# A minibinder against a CENP-V/GFA domain-containing protein

The surface covered on this CENP-V/GFA domain-containing protein comprised largely nonpolar strands, a neighbouring helical region and loops bearing several acidic side chains. A helical minibinder of 94 residues lay across it.

Target sequence: MSERNLPMQGGCRCGQVRLKVSAPPLLTMACHCTGCQKMTASAYSLSAAIPSEGFEVTKGEPVIGGLHGVTKHYFCPHCMSWMFTRPEGMDWFVNLRVTMLDDASWFTPFIETWTSEKLAFAETGAMHSYAALPEMQAYEGLVKEYMGRE

Starting binder: GDDDEEELLEAYLAMDEKEKAQYVKMMYMASIEFQQELEERKKGMSDETIEKIAKEYVKAAKKIAIEHVKKGKSASDFMEAARAELLKLFEKYQ

All structures were generated by a model, and their effects on binding were computed from those interfaces rather than measured. Each variant was made from, and compared with, the best design so far, called the incumbent. Substitutions always refer to the binder.

## Y28R

With Y28R, predicted binding was far weaker. In the binder's second helix, Tyr28 had rested against the target's Leu26, Ala49, Phe93 and Val143, whereas the arginine variant could not be placed reliably. A charged group probably suited this nonpolar patch poorly.

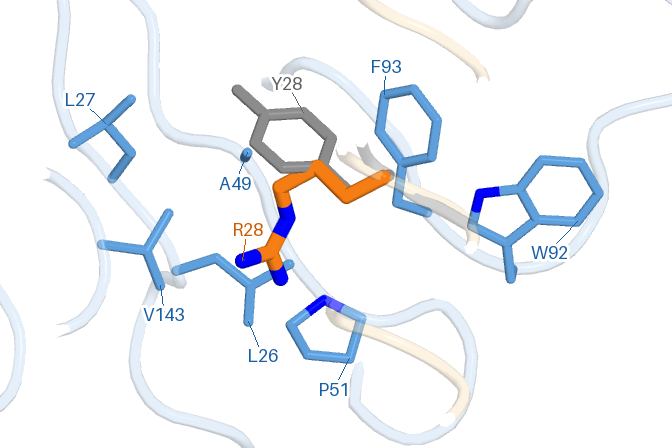
Y28R, laid onto the earlier design's pose near target Leu26, Ala49, Phe93 and Val143, with the old side chain gray, the new one orange and target residues blue. These views use one predicted model apiece and draw its polar contacts as dashes; the description keeps to bonds found in a majority of the models.

## K62R

K62R left predicted binding about the same and was not kept. Lys62, in the third helix, had formed a salt bridge with the target's Asp91. Arginine made no persistent contact, suggesting that the bridge contributed little.

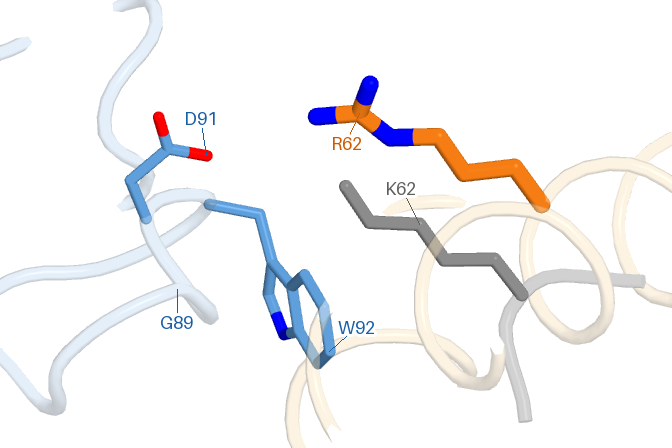
K62R beside target Gly89, Asp91 and Trp92.

## D16S

The D16S variant ranked level with the incumbent, which stayed. Neither aspartate nor serine at this loop position engaged the target steadily.

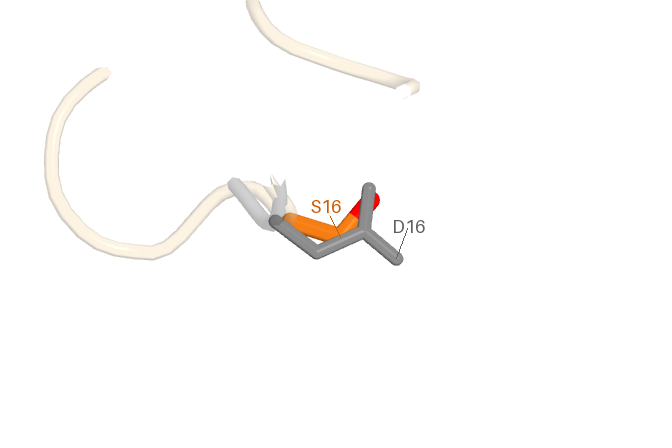
D16S, with the old binder laid onto the new pose and no target residue close enough to draw.

## E33R/I50H/K62L

Together, E33R/I50H/K62L were predicted to weaken binding. The binder's Glu33 had lain against target Met136, its Ile50 had grazed target Val70, and its Lys62 had paired with target Asp91. The variant had no dependable pose, and the loss could not be assigned to any one substitution.

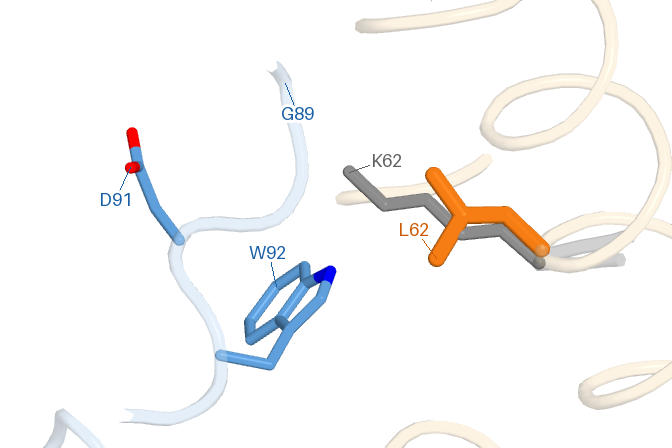
K62L near target Gly89, Asp91 and Trp92.

## A21R/V58A/M79L

The A21R/V58A/M79L variant ranked better and became the incumbent. Arg21 just reached the target's Met147, where alanine had made no lasting contact. Ala58 kept valine's contact with target Trp92 but gave up Met90. In the fourth helix, Leu79 settled against target Met136, which methionine had only brushed.

The binder's Tyr28 also gained target Leu27, and its Met29 gained target Met136. Closer nonpolar packing may explain the improvement, although no substitution was tested alone.

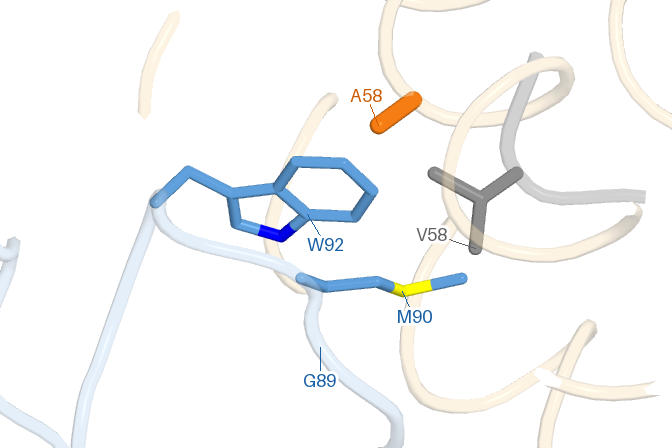
V58A beside target Gly89, Met90 and Trp92.

## I32L

Predicted binding was essentially unchanged by I32L, which was set aside. Both isomers, projecting from the second helix, lay against the target's Met136 and Tyr139. The binder's Ser76 gained a backbone hydrogen bond with target Glu140 and its Met29 lost target Met136, among shifts that brought no net benefit.

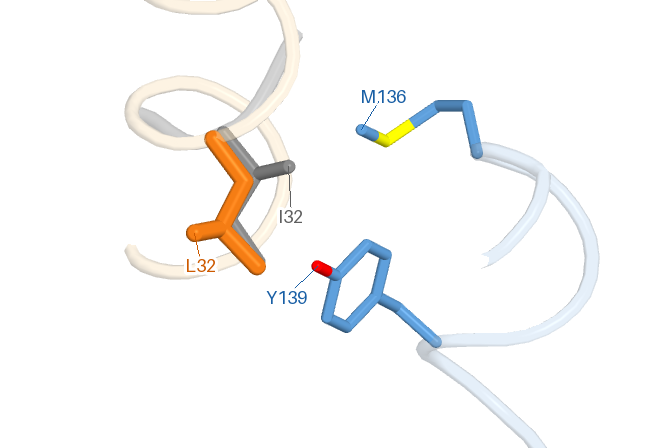
I32L with target Met136 and Tyr139.

## M29Q

M29Q was predicted to weaken binding severely. The binder's Met29, in the second helix, had packed against target Met136, Tyr139 and Glu140; with glutamine, the model found no convincing arrangement. The two side chains are similar in length, so the likely cost was placing a polar amide in a mostly nonpolar contact.

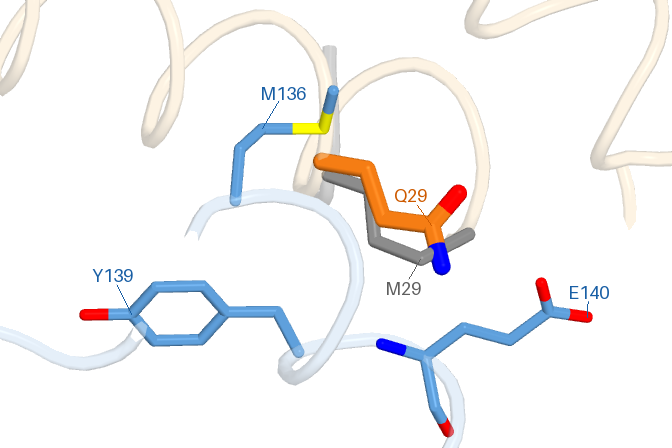
M29Q near target Met136, Tyr139 and Glu140.

## Y28V

The Y28V variant ranked far worse. Tyrosine had spanned the target's Leu26, Leu27, Ala49, Phe93 and Val143, and without it the pose became uncertain. Valine is nonpolar but short, suggesting that this site also required the reach and broad face of the ring.

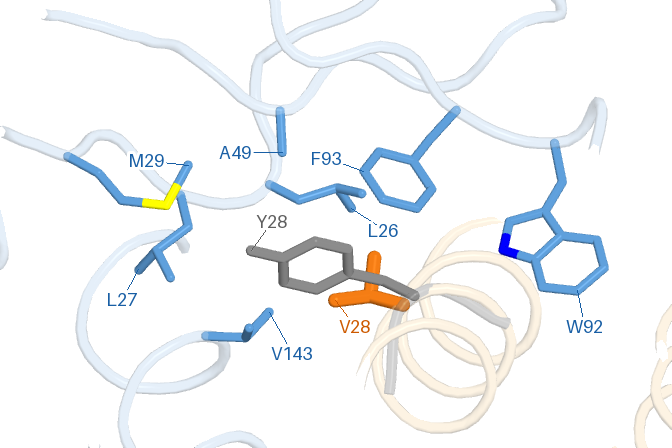
Y28V, laid onto the earlier design's pose near target Leu26, Leu27, Ala49, Phe93 and Val143.

## I32T

Predicted binding fell sharply with I32T. Isoleucine had covered the target's Met136 and Tyr139, while the threonine variant lacked a trustworthy pose. Since leucine had been tolerated, the problem was probably threonine's smaller size, its hydroxyl group, or both.

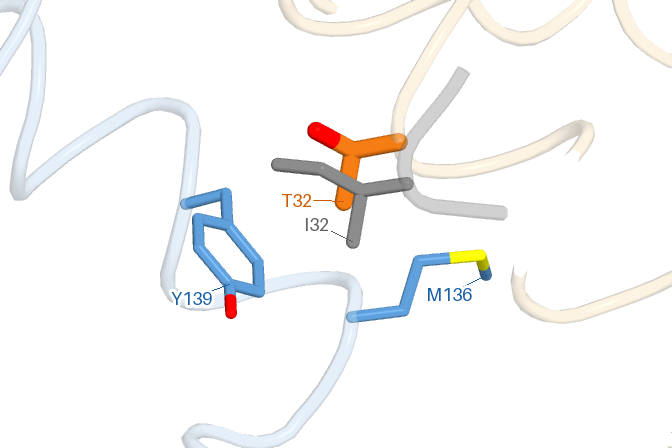
I32T beside target Met136 and Tyr139.

## E51R

E51R was predicted to strengthen binding and was carried forward. Glu51, in the third helix, had formed a salt bridge with the target's Lys72, but in the starting model it had also sat close to the negatively charged Glu88. Arginine lay against that target glutamate. Reversing the charge plausibly suited the acidic loop well enough to outweigh the lost bridge.

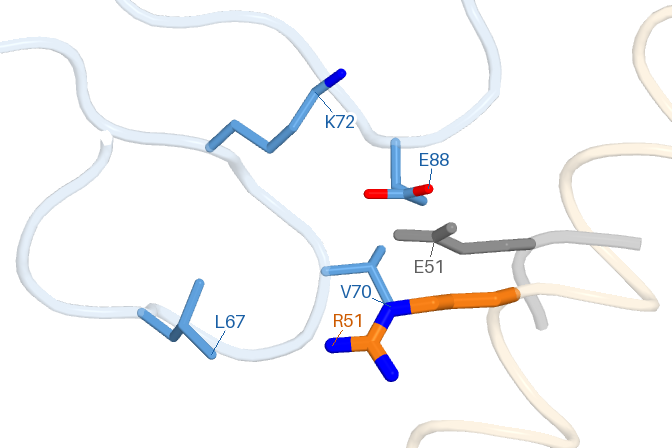
E51R among target Leu67, Val70, Lys72 and Glu88.

## M29L

With M29L, predicted binding was stronger, and the variant became the incumbent. In the preceding model, methionine had contacted the target's Tyr139 and Glu140; leucine kept these and added Met136 and Val143. Its branched, nonpolar side chain apparently fitted this helical surface better.

Elsewhere, the binder's Lys20 formed a salt bridge with target Glu53, and its Leu79 moved from target Met136 to Glu140. Some contacts were lost, including that of binder Tyr57 with target Met90.

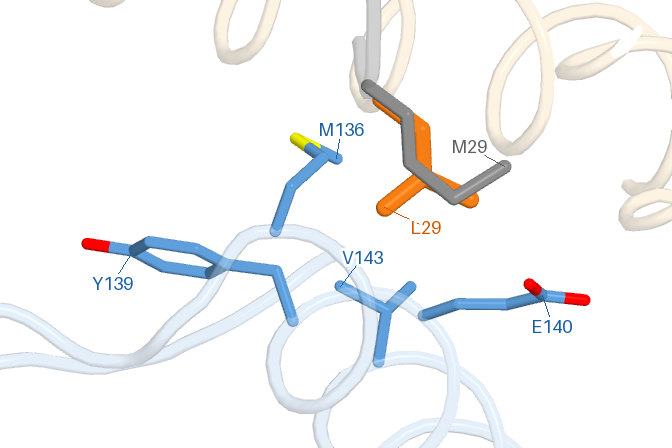
M29L with target Met136, Tyr139, Glu140 and Val143.

## V24I

V24I made no appreciable difference to the ranking and was not retained. Both side chains, on the second helix, touched the target's Leu26 and Pro51, so the extra carbon found no new partner. Binder Leu79 regained target Met136, while binder Lys20 lost its bridge to target Glu53.

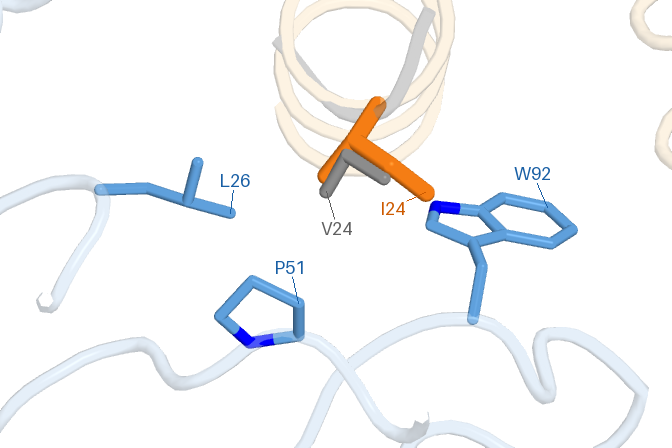
V24I near target Leu26, Pro51 and Trp92.

## Y28V

Introduced into the current incumbent, Y28V again gave far weaker predicted binding. Tyrosine's contacts, stretching from the target's Leu26 to Val143, gave way to a complex that could not be modelled with confidence. The intervening gains evidently did not compensate for removing the ring.

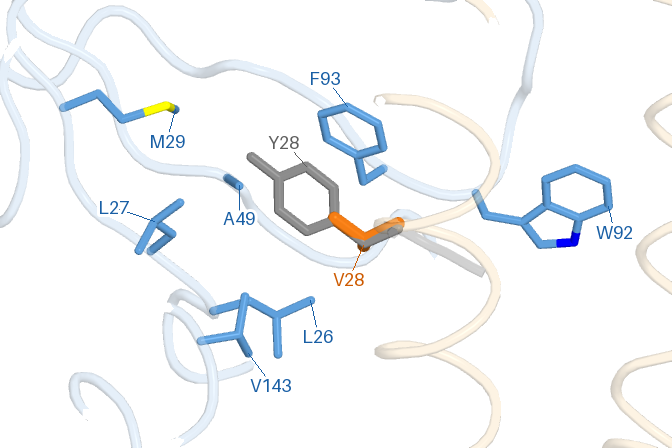
Y28V beside target Leu26, Leu27, Ala49, Phe93 and Val143.

## A54I

The A54I variant ranked better and replaced the incumbent. From the third helix, alanine had only skimmed the target's Glu88 and Met90, whereas isoleucine packed against Val70 and Gly89. The larger hydrocarbon side chain probably filled space beside these loops, where glycine's lack of a side chain permits a close approach.

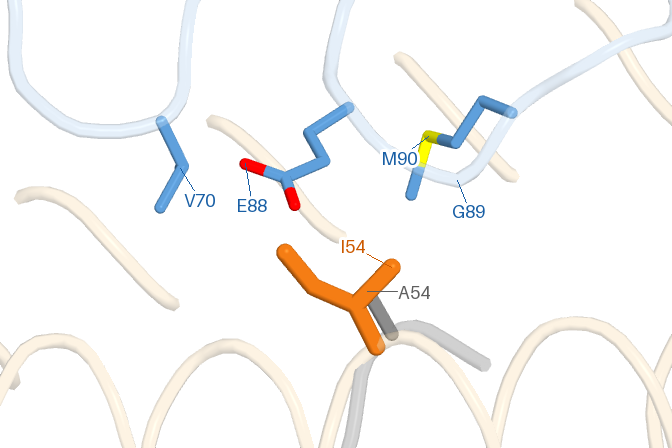
A54I among target Val70, Glu88, Gly89 and Met90.

## D77S

D77S had little effect on predicted binding and was dropped. This fourth-helix position made no sustained contact with the target as either aspartate or serine.

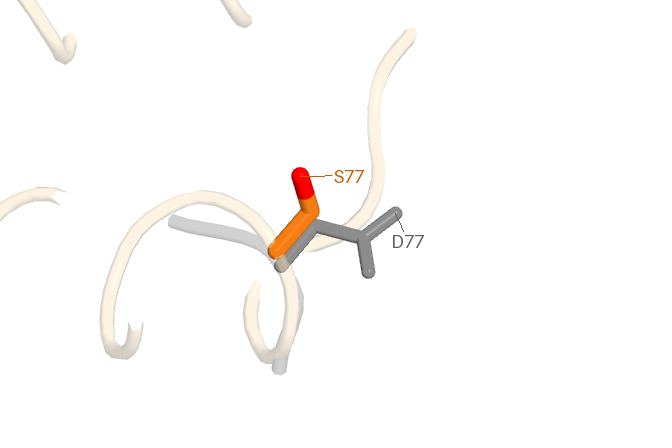
D77S, with no target residue near enough to be drawn.

## A58K

For A58K, predicted binding was far weaker. Lysine kept alanine's contact with the target's Trp92, and added a salt bridge to Asp91 and a hydrogen bond to the Gly89 backbone. However, binder Met27 lost its backbone hydrogen bond with target Trp92, and the salt bridges from binder Lys20 and Arg51 to target Glu53 and Glu88 disappeared. Accommodating a long, charged side chain may have disturbed the wider interface at a cost exceeding the local gains.

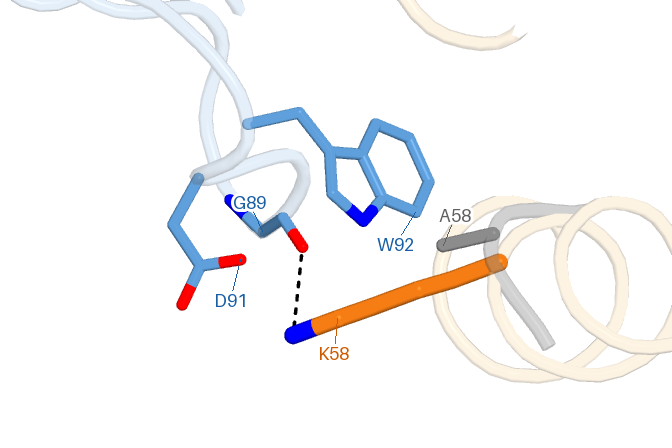
A58K with target Gly89, Asp91 and Trp92.

## A14K

The A14K variant ranked about the same, leaving the incumbent in place. Neither residue at this first-helix position made steady contact with the target, so the added charge had no evident partner.

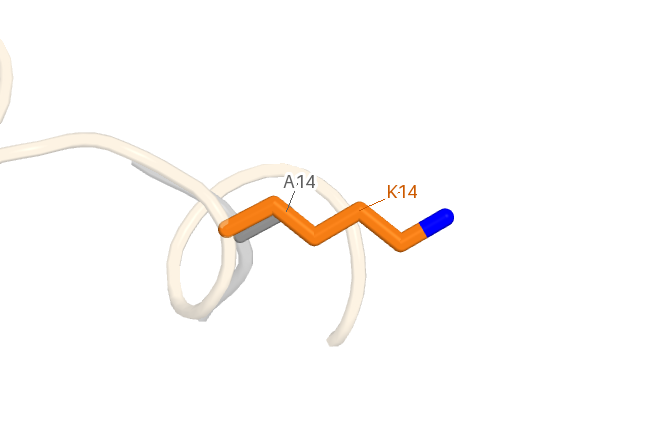
A14K, with no target residue within drawing distance.

## R21N/Y28H/I54V

R21N/Y28H/I54V ranked far worse. Asn21 lost arginine's glancing contacts with the target's Pro24, Met147 and Glu150. His28 kept most of tyrosine's partners but missed target Val143, which binder Leu29 also lost. Val54 touched target Gly89 and Met90 but no longer reached Val70. A smaller, more polar ring at position 28 was a plausible cause, given the earlier variants there, but its effect was not isolated.

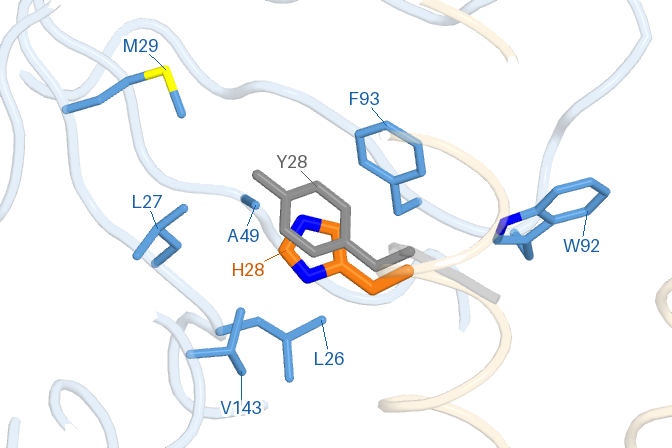
Y28H near target Leu26, Leu27, Ala49, Phe93 and Val143.

## The resulting design

The best design overall was the incumbent established by A54I, carrying A21R/M29L/E51R/A54I/V58A/M79L. It ranked far better than the starting binder, and its interface was predicted with confidence.

Final binder: GDDDEEELLEAYLAMDEKEKRQYVKMMYLASIEFQQELEERKKGMSDETIRKIIKEYAKAAKKIAIEHVKKGKSASDFLEAARAELLKLFEKYQ

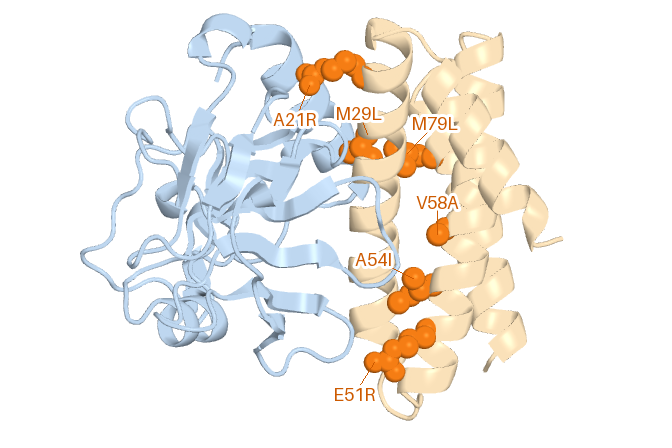
The whole final complex, with the target pale blue, the binder pale orange and side chains that differ from the start shown as orange spheres.

## What the target wanted from a binder

The predictions favored a nonpolar core on the binder's second helix. Position 28 did best as tyrosine, spanning the target's strands and Val143. Position 29 preferred leucine against target Met136, Tyr139, Glu140 and Val143. Position 32 accepted isoleucine or leucine, and position 24 valine or isoleucine.

On the third helix, the predictions favored arginine at 51, which formed a salt bridge with target Glu88 in the final model, and isoleucine at 54, against target Val70 and Gly89. Alanine at 58 suited the contact with target Trp92, although it entered together with binder Arg21 and Leu79, and their separate contributions remained unknown.

The changes to avoid, on these predictions, were a charged or small residue at 28, a polar one at 29, a small polar one at 32, and lysine at 58. Charge changes away from the interface, at 14, 16 and 77, made little difference, and a new salt bridge was no assurance of stronger predicted binding when contacts elsewhere were lost.